# An antibody Fv against a Flavobacteriales monooxygenase

The target was the antibiotic biosynthesis monooxygenase from Flavobacteriales bacterium.

Target sequence: MFAKTPKPPYFTVVFTSQRTRVEEGYTEMNDSLWNDAQKLGGFLGSESLRNEDGFGVTVLYFKDMETIQEWSKYQKHLRTKEMGKRKWYEGYRVRIGKVEREYGMG

Starting Fv, numbered sequentially along each chain: VH: DVQLKQSGSSLVQPSQSLSVTCTVSGFSLSRYFIHWVRQSPGKGLEWLGVIYSDDDIRYNAAFISRLSITKDNSKSQVFFKMNSLQARDTAIYYCARLERKPPSDYRGDYWGQGTSVTVSS VL: DIQVTQTPSSLSASLGGKVTITCKTSQDIISNLAWYQHKPGKGPRLLIHYATDLQPGIPSRFSGSGSGRDYSFSISNLEPEDIATYYCLQLYGPFTFGGGTKLEIK

Predicted starting complex, target first:
Amino acid sequence: MFAKTPKPPYFTVVFTSQRTRVEEGYTEMNDSLWNDAQKLGGFLGSESLRNEDGFGVTVLYFKDMETIQEWSKYQKHLRTKEMGKRKWYEGYRVRIGKVEREYGMG
Amino acid sequence: DVQLKQSGSSLVQPSQSLSVTCTVSGFSLSRYFIHWVRQSPGKGLEWLGVIYSDDDIRYNAAFISRLSITKDNSKSQVFFKMNSLQARDTAIYYCARLERKPPSDYRGDYWGQGTSVTVSS
Amino acid sequence: DIQVTQTPSSLSASLGGKVTITCKTSQDIISNLAWYQHKPGKGPRLLIHYATDLQPGIPSRFSGSGSGRDYSFSISNLEPEDIATYYCLQLYGPFTFGGGTKLEIK
């Protein structure tokens, strides 16, 4: 299902990751990321997909950089806590972009 | 099934405190937020505050000096306390699981049955 | 804090008619607005989520529209069961209800 975003400009955060084989506790951690974004009025929605090999992409949409900075404080706190256990991610990349235009079908 | 059950109605003397316990089932307080809302005669619905899944709290600025919201995740309980009640605080107090999500991810809202509070004048 | 101005505070309308209620916000809330029905002796009932999305089981004669700072809610083909007080709720920042609109059927 496509996120409902306003007319550009707005911002995106693309989180790509490679999972470990560990499933214990992941759903709870992933839900926590959603809950952190929900605190932020400038959060516009997200789209995500994860394959069977554990490679995944989540695209989050935000009104402005201030909102992303607030969200990144929650994300860093969560990652520091969870990465200290080395449970869920073999690696990840975070890319932040400005959406200047959009078009689509459907 | 998602349920929120509130402690029963109370009669409160002016300047005393109100305490309401919201016991939840069908979901974890470590994953969802609990909001508090009241409905007063003549004033309608007012949002009072929220306790987040990570125990962070936000209060309505008009009530912040006299509200305390806490929870115990292991007991699935949220505790609402409001001090210094006056006649204007007579209302039905609700706990609710409310969400702000895109329509595709939205699971609806869930409300407690309400706790009727009367402040004697 | 985000201020919400709901108008009118009361309405009187005929069966089969149409009414419109508006909510204006002090800042852009990016469609983070819900509409609730409240009847005496019952808890609030969510009608519309995300400004326009009708909840399951709510008749199609209820509708919502708007964006930015300006939102509208309409009931067409009024029925006796529609006697209630209606509220908007902004969900962008710390939540704020509108002042309510008491609907009477003459």

All structures and binding effects here were model predictions, and experiments might show otherwise.

## The heavy-chain loops and light-chain Tyr92

The first variant combined heavy-chain F33Y, Y52D and D54L. Phe33 had packed against the target's helical Asn35 and Gln38, Tyr52 had rested on its Lys39, and Asp54 had formed a salt bridge with that lysine. There was reason to expect much weaker binding than in the starting design, which remained the current lead. No reliable pose emerged. Losing both packing and charge pairing at Lys39 was a plausible cause.

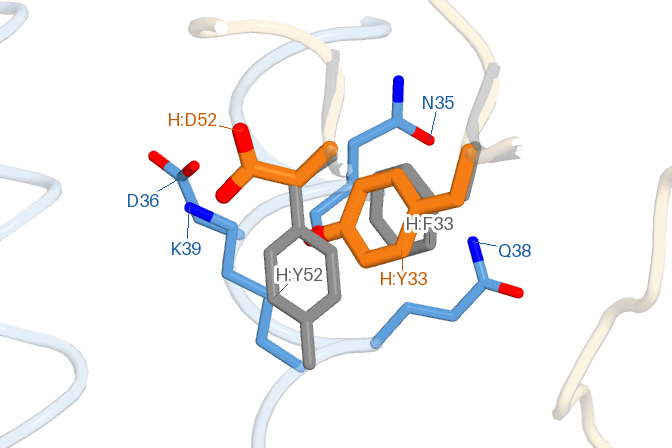
Heavy-chain F33Y and Y52D, laid onto the earlier pose near target Asn35, Gln38 and Lys39, with old side chains gray, new ones orange and target residues blue. Only one of the repeated predictions is pictured each time, with dashes for its possible hydrogen bonds; only those that persist from model to model count as bonds in the text.

Light-chain D53H and Y92H replaced an aspartate paired with target Lys4 and a tyrosine lying on the target's Gly41 and Gly42. This variant was predicted to be a worse binder than the current lead and was dropped. Its placement was uncertain. Histidine, mostly neutral and smaller than tyrosine, may have served poorly in both roles.

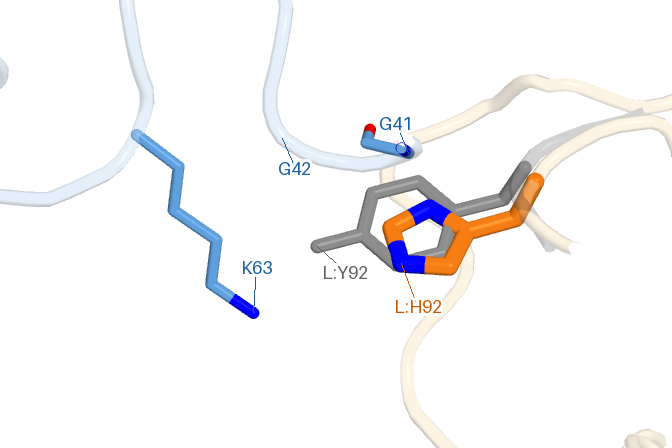
Light-chain Y92H beside target Gly41, Gly42 and Lys63.

Next came heavy-chain S53T, where serine had grazed target Asn35, with light-chain Y92L over the target's glycines. The predicted call was reduced binding, so neither was kept. The model could not settle on a pose. Glycines leave backbone exposed, which a flat ring may cover better than branched leucine.

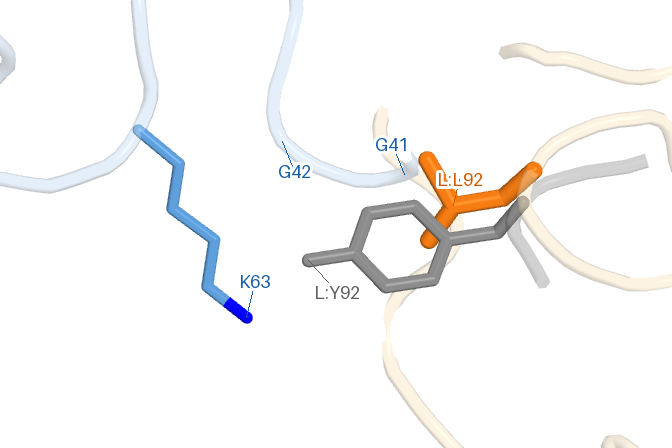
Light-chain Y92L beside target Gly41, Gly42 and Lys63.

Heavy-chain Y52D and K101S shortened side chains that had packed on target Lys39 and Gln38, respectively. In a word, the prediction was worse, and by a wide margin, leaving the current lead in place. No dependable pose was found. Both variants carrying Y52D had fared badly, suggesting that a possible charge pair with Lys39 could not replace the ring, though Y52D was never tested alone.

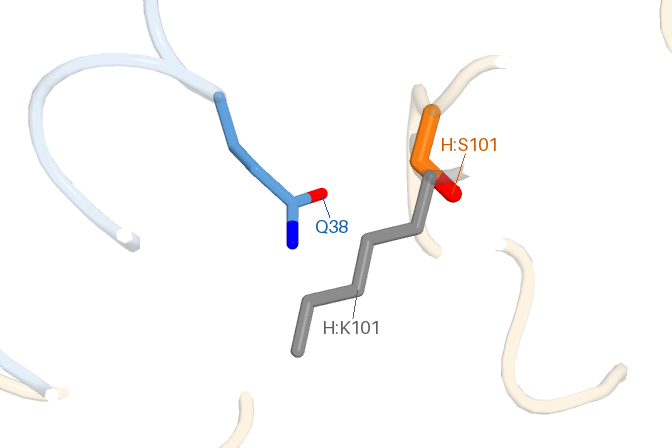
Heavy-chain K101S beside target Gln38.

Heavy-chain D56E and P102G changed residues that had only brushed target Lys39 and Gly45, respectively. Modelling placed this variant above the current lead, and both replacements were carried forward. Glu56 formed a salt bridge with Lys39, heavy-chain Arg100 gained packing on the same lysine, and Gly102 made no lasting contact. Glutamate's extra methylene probably brought its charge within reach, although a more flexible CDR-H3 could also have helped.

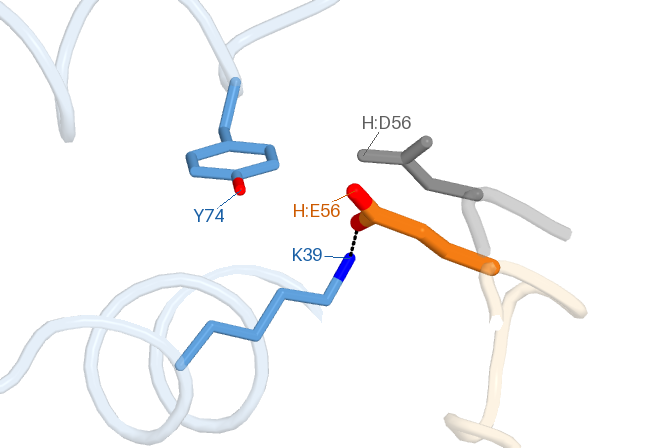
Heavy-chain D56E near target Lys39 and Tyr74.

## Heavy-chain position 53 and its surroundings

Heavy-chain S53L was paired with light-chain S31N. In the current lead, Ser53 hydrogen-bonded to target Asn35, while Ser31 had no stable contact. Predicted binding was worse than that of the current lead, and the pair was set aside. Leu53 packed on target Ser32 and Asn35, light-chain Asn31 stayed unengaged, and heavy-chain Arg100 lost its packing on Lys39. In this setting, the added packing may not have repaid the lost interactions.

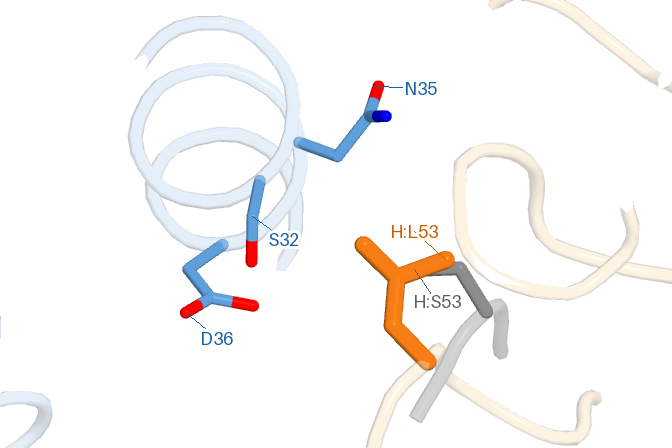
Heavy-chain S53L near target Ser32, Asn35 and Asp36.

Heavy-chain S53L was then tried with light-chain I30V, where isoleucine had packed on target Pro6 and Lys63. Weaker binding was expected, and the current lead stood. The pose shifted: Leu53 lay against target Asp31 and Asn35, with a backbone hydrogen bond to the latter, and Val30 touched Pro6 and Leu44. Heavy-chain Asp54 gained a hydrogen bond to Asn35, and Arg100 traded packing on Lys39 for Gln38. These contacts did not clearly explain the decline.

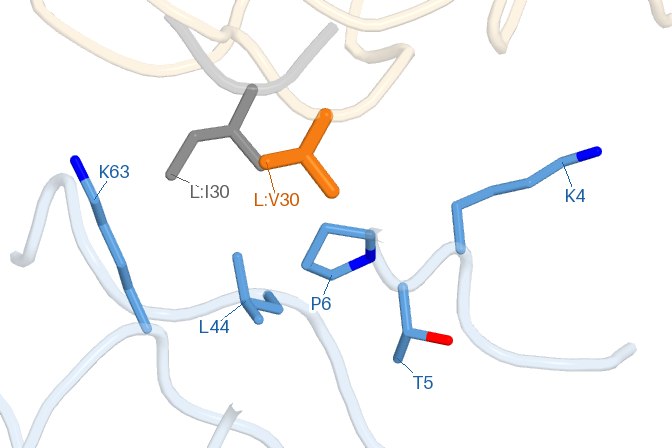
Light-chain I30V near target Pro6, Leu44 and Lys63.

Heavy-chain S53K, P103I and R107K came together. Ser53 and Arg107 had both hydrogen-bonded to target Asn35, whereas Pro103 had no persistent contact. The variant was modelled as a far worse binder than the current lead and was discarded. With no trustworthy pose, the cause stayed open; disturbing Asn35's partners and reshaping CDR-H3 were both candidates.

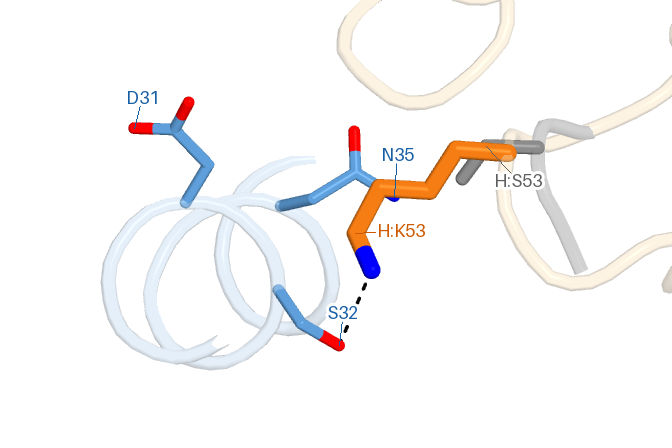
Heavy-chain S53K near target Asp31, Ser32 and Asn35.

## Heavy-chain positions 33 and 54 along the helix

Heavy-chain F33R replaced the ring on target Asn35 and Gln38, while light-chain D53S removed the acid paired with target Lys4. The computed call was sharply reduced binding, and neither was retained. The complex had no well-defined pose. Placing a charge in a packing site while deleting a salt bridge elsewhere probably compounded the cost.

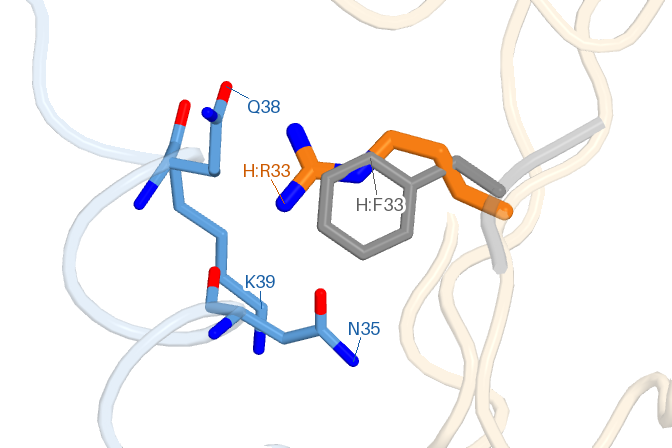
Heavy-chain F33R, laid onto the earlier pose near target Asn35, Gln38 and Lys39.

Heavy-chain D54W and S104V followed. Asp54 had paired with target Lys39 while sitting near the like-charged Asp36, and Ser104 had skimmed target Met1 and Ser46. The prediction could be summed up as much worse, so the current lead stayed. The binder could not be placed reliably. Tryptophan would remove any repulsion from Asp36, but perhaps at the greater price of the salt bridge and a crowded polar site.

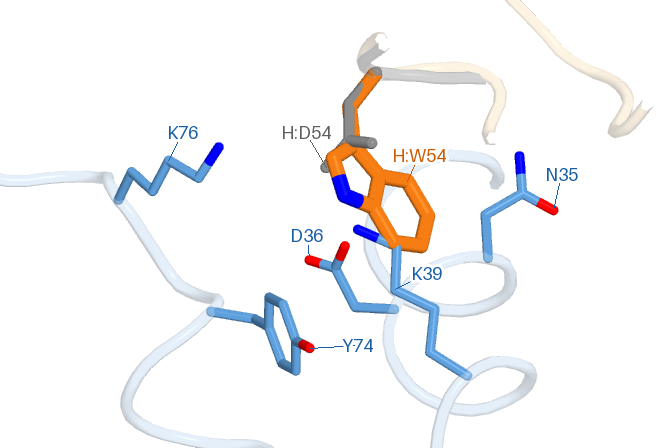
Heavy-chain D54W, laid onto the earlier pose near target Asn35, Asp36 and Lys39.

Heavy-chain F33Y and D54E made conservative changes to the ring on target Asn35 and Gln38 and the acid on target Lys39. Modelling put the pair far below the current lead, and it was abandoned. No convincing pose formed. Both replacements kept the general chemistry but added length, hinting that at least one site had little spare room.

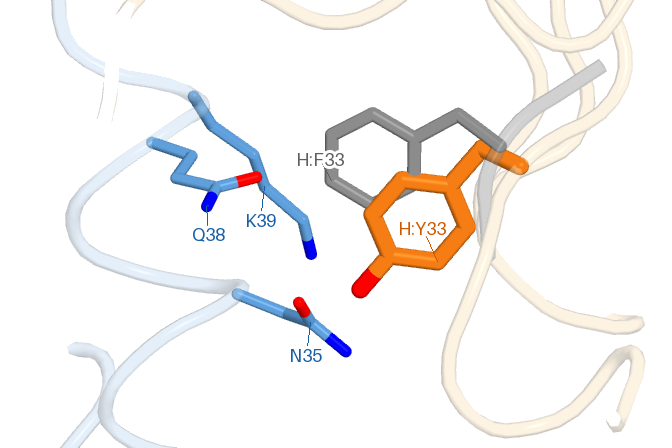
Heavy-chain F33Y beside target Asn35, Gln38 and Lys39.

## The light-chain loops and the helix face

Light-chain I30V and N32K altered CDR-L1, where Ile30 had packed on target Pro6 and Lys63 and Asn32 had just reached target Gly41. Predicted binding was better than that of the current lead, and both were adopted. Lys32 hydrogen-bonded to the backbone of Leu40, Gly41 and Phe43 and packed on Gly41. Val30 rested on Leu44 and Lys63, light-chain Asp28 gained packing on Lys63, and heavy-chain Arg100 lost its packing on Lys39. A long side chain offering an ammonium group to the loop's carbonyls seemed the likeliest benefit, though it was not isolated from I30V.

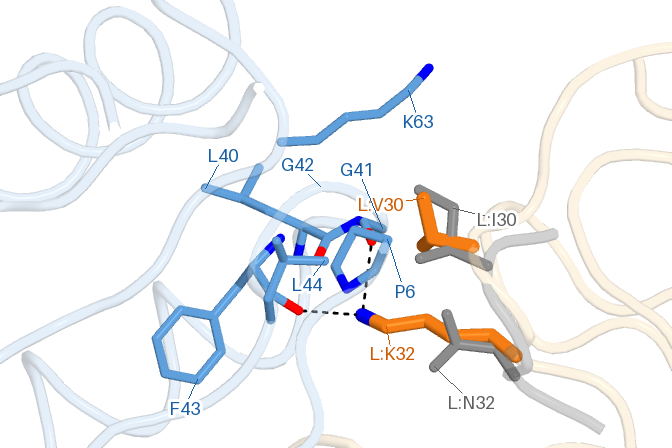
Light-chain I30V and N32K near target Leu40, Gly41, Phe43, Leu44 and Lys63.

Heavy-chain R31K and D54Q changed the salt-bridge partners of target Asp31 and Lys39, respectively; Arg31 also made a backbone hydrogen bond to target Asn35. There was reason to expect weaker binding, and the variant was not kept. Lys31 preserved arginine's contacts, Gln54 hydrogen-bonded to target Ser32, Asp36 and Lys39, and heavy-chain Phe33 gained packing on Lys39. Neutral hydrogen bonds apparently did not make up for the charge pair, although R31K may have contributed.

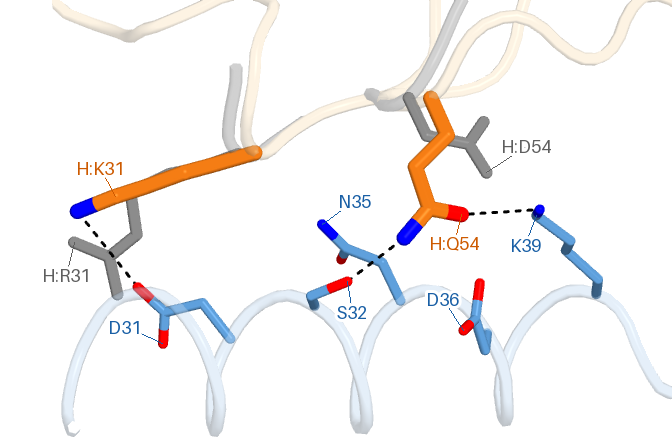
Heavy-chain R31K and D54Q near target Asp31, Ser32, Asn35, Asp36 and Lys39.

Light-chain Y50F, D53N and Y92H were combined. Tyr50 had packed on target Lys4 and hydrogen-bonded to its backbone, and Asp53 had paired with its charge. Tyr92 had covered target Gly41, Gly42 and Lys63, with a backbone hydrogen bond to Gly41. The variant was computed to be a much worse binder than the current lead, which was retained. Phe50 kept only the packing, Asn53 scarcely reached Lys4, and His92 packed on Gly41 alone. New contacts from heavy-chain Ser104 to Met1 and light-chain Asp28 to Lys63 seemed too little to offset these losses.

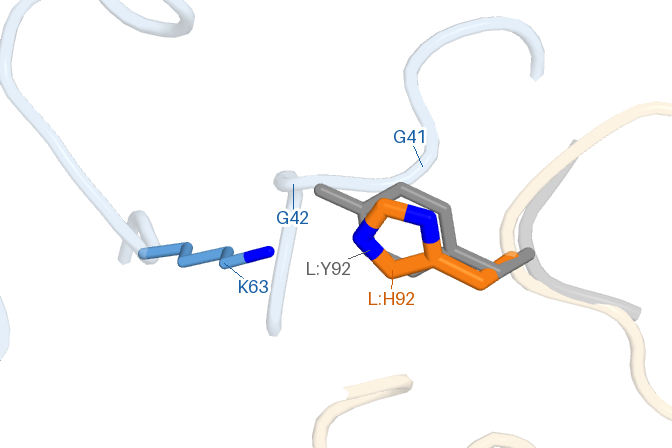
Light-chain Y92H beside target Gly41, Gly42 and Lys63.

Heavy-chain S30T, F33L and S53L all faced the target helix. Ser30 had grazed its Asn35, Phe33 had packed on Asn35 and Gln38, and Ser53 had hydrogen-bonded to Asn35. The predicted call was enhanced binding, and all three entered the current lead. In a shifted pose, Leu33 packed on Trp34 and Gln38, Leu53 covered Asp31, Trp34 and Asn35 with a backbone hydrogen bond to Asn35, and Thr30 brushed Asp31. Heavy-chain Arg31 and Tyr52 gained packing, while Arg31's bond to Asn35 and some CDR-L1 packing were lost. Since S53L had appeared in two poorer variants, the smaller residue at 33 may have let both leucines reach the hydrophobic Trp34.

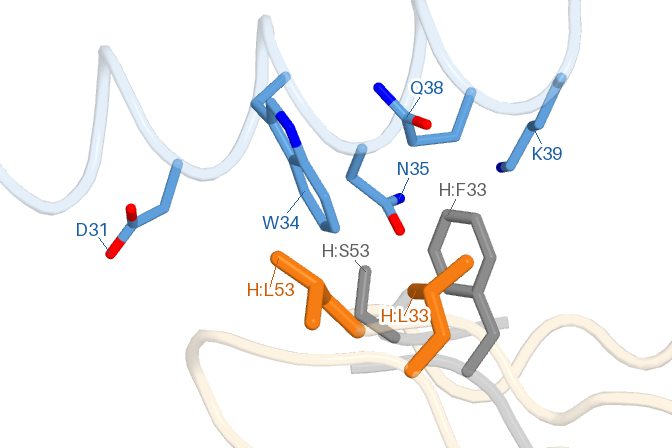
Heavy-chain F33L and S53L near target Asp31, Trp34, Asn35 and Gln38.

## The interface as a whole

That variant was the best overall, with a confidently modelled interface and far better predicted binding than the start. It carried heavy-chain S30T, F33L, S53L, D56E and P102G, and light-chain I30V and N32K.

Final sequence: VH: DVQLKQSGSSLVQPSQSLSVTCTVSGFSLTRYLIHWVRQSPGKGLEWLGVIYLDDEIRYNAAFISRLSITKDNSKSQVFFKMNSLQARDTAIYYCARLERKGPSDYRGDYWGQGTSVTVSS VL: DIQVTQTPSSLSASLGGKVTITCKTSQDIVSKLAWYQHKPGKGPRLLIHYATDLQPGIPSRFSGSGSGRDYSFSISNLEPEDIATYYCLQLYGPFTFGGGTKLEIK

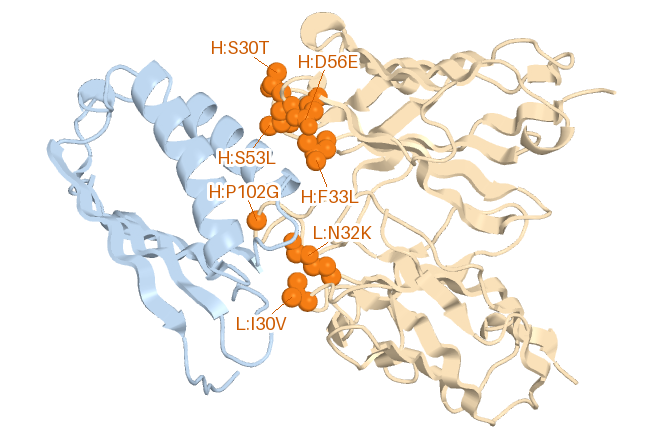
The whole final complex, with the target pale blue, the binder pale orange and side chains that differ from the start as orange spheres.

On the target helix, the predictions favored heavy-chain leucines at 33 and 53 together against Trp34, a ring at 52 along Asn35, Gln38 and Lys39, the acids Asp54 and Glu56 around Lys39, and the basic Arg31 and Lys101 at Asp31. In the light chain, they favored Lys32 at the backbone of target Gly41 and Phe43, Val30 against Leu44 and Lys63, Tyr92 over the glycines, and Tyr50 with Asp53 at Lys4.

Although replacements were only tested in combination, the predictions argued against tyrosine or arginine at heavy-chain 33, Leu53 with Phe33 still present, and giving up heavy-chain Tyr52 or Asp54 or light-chain Asp53 or Tyr92.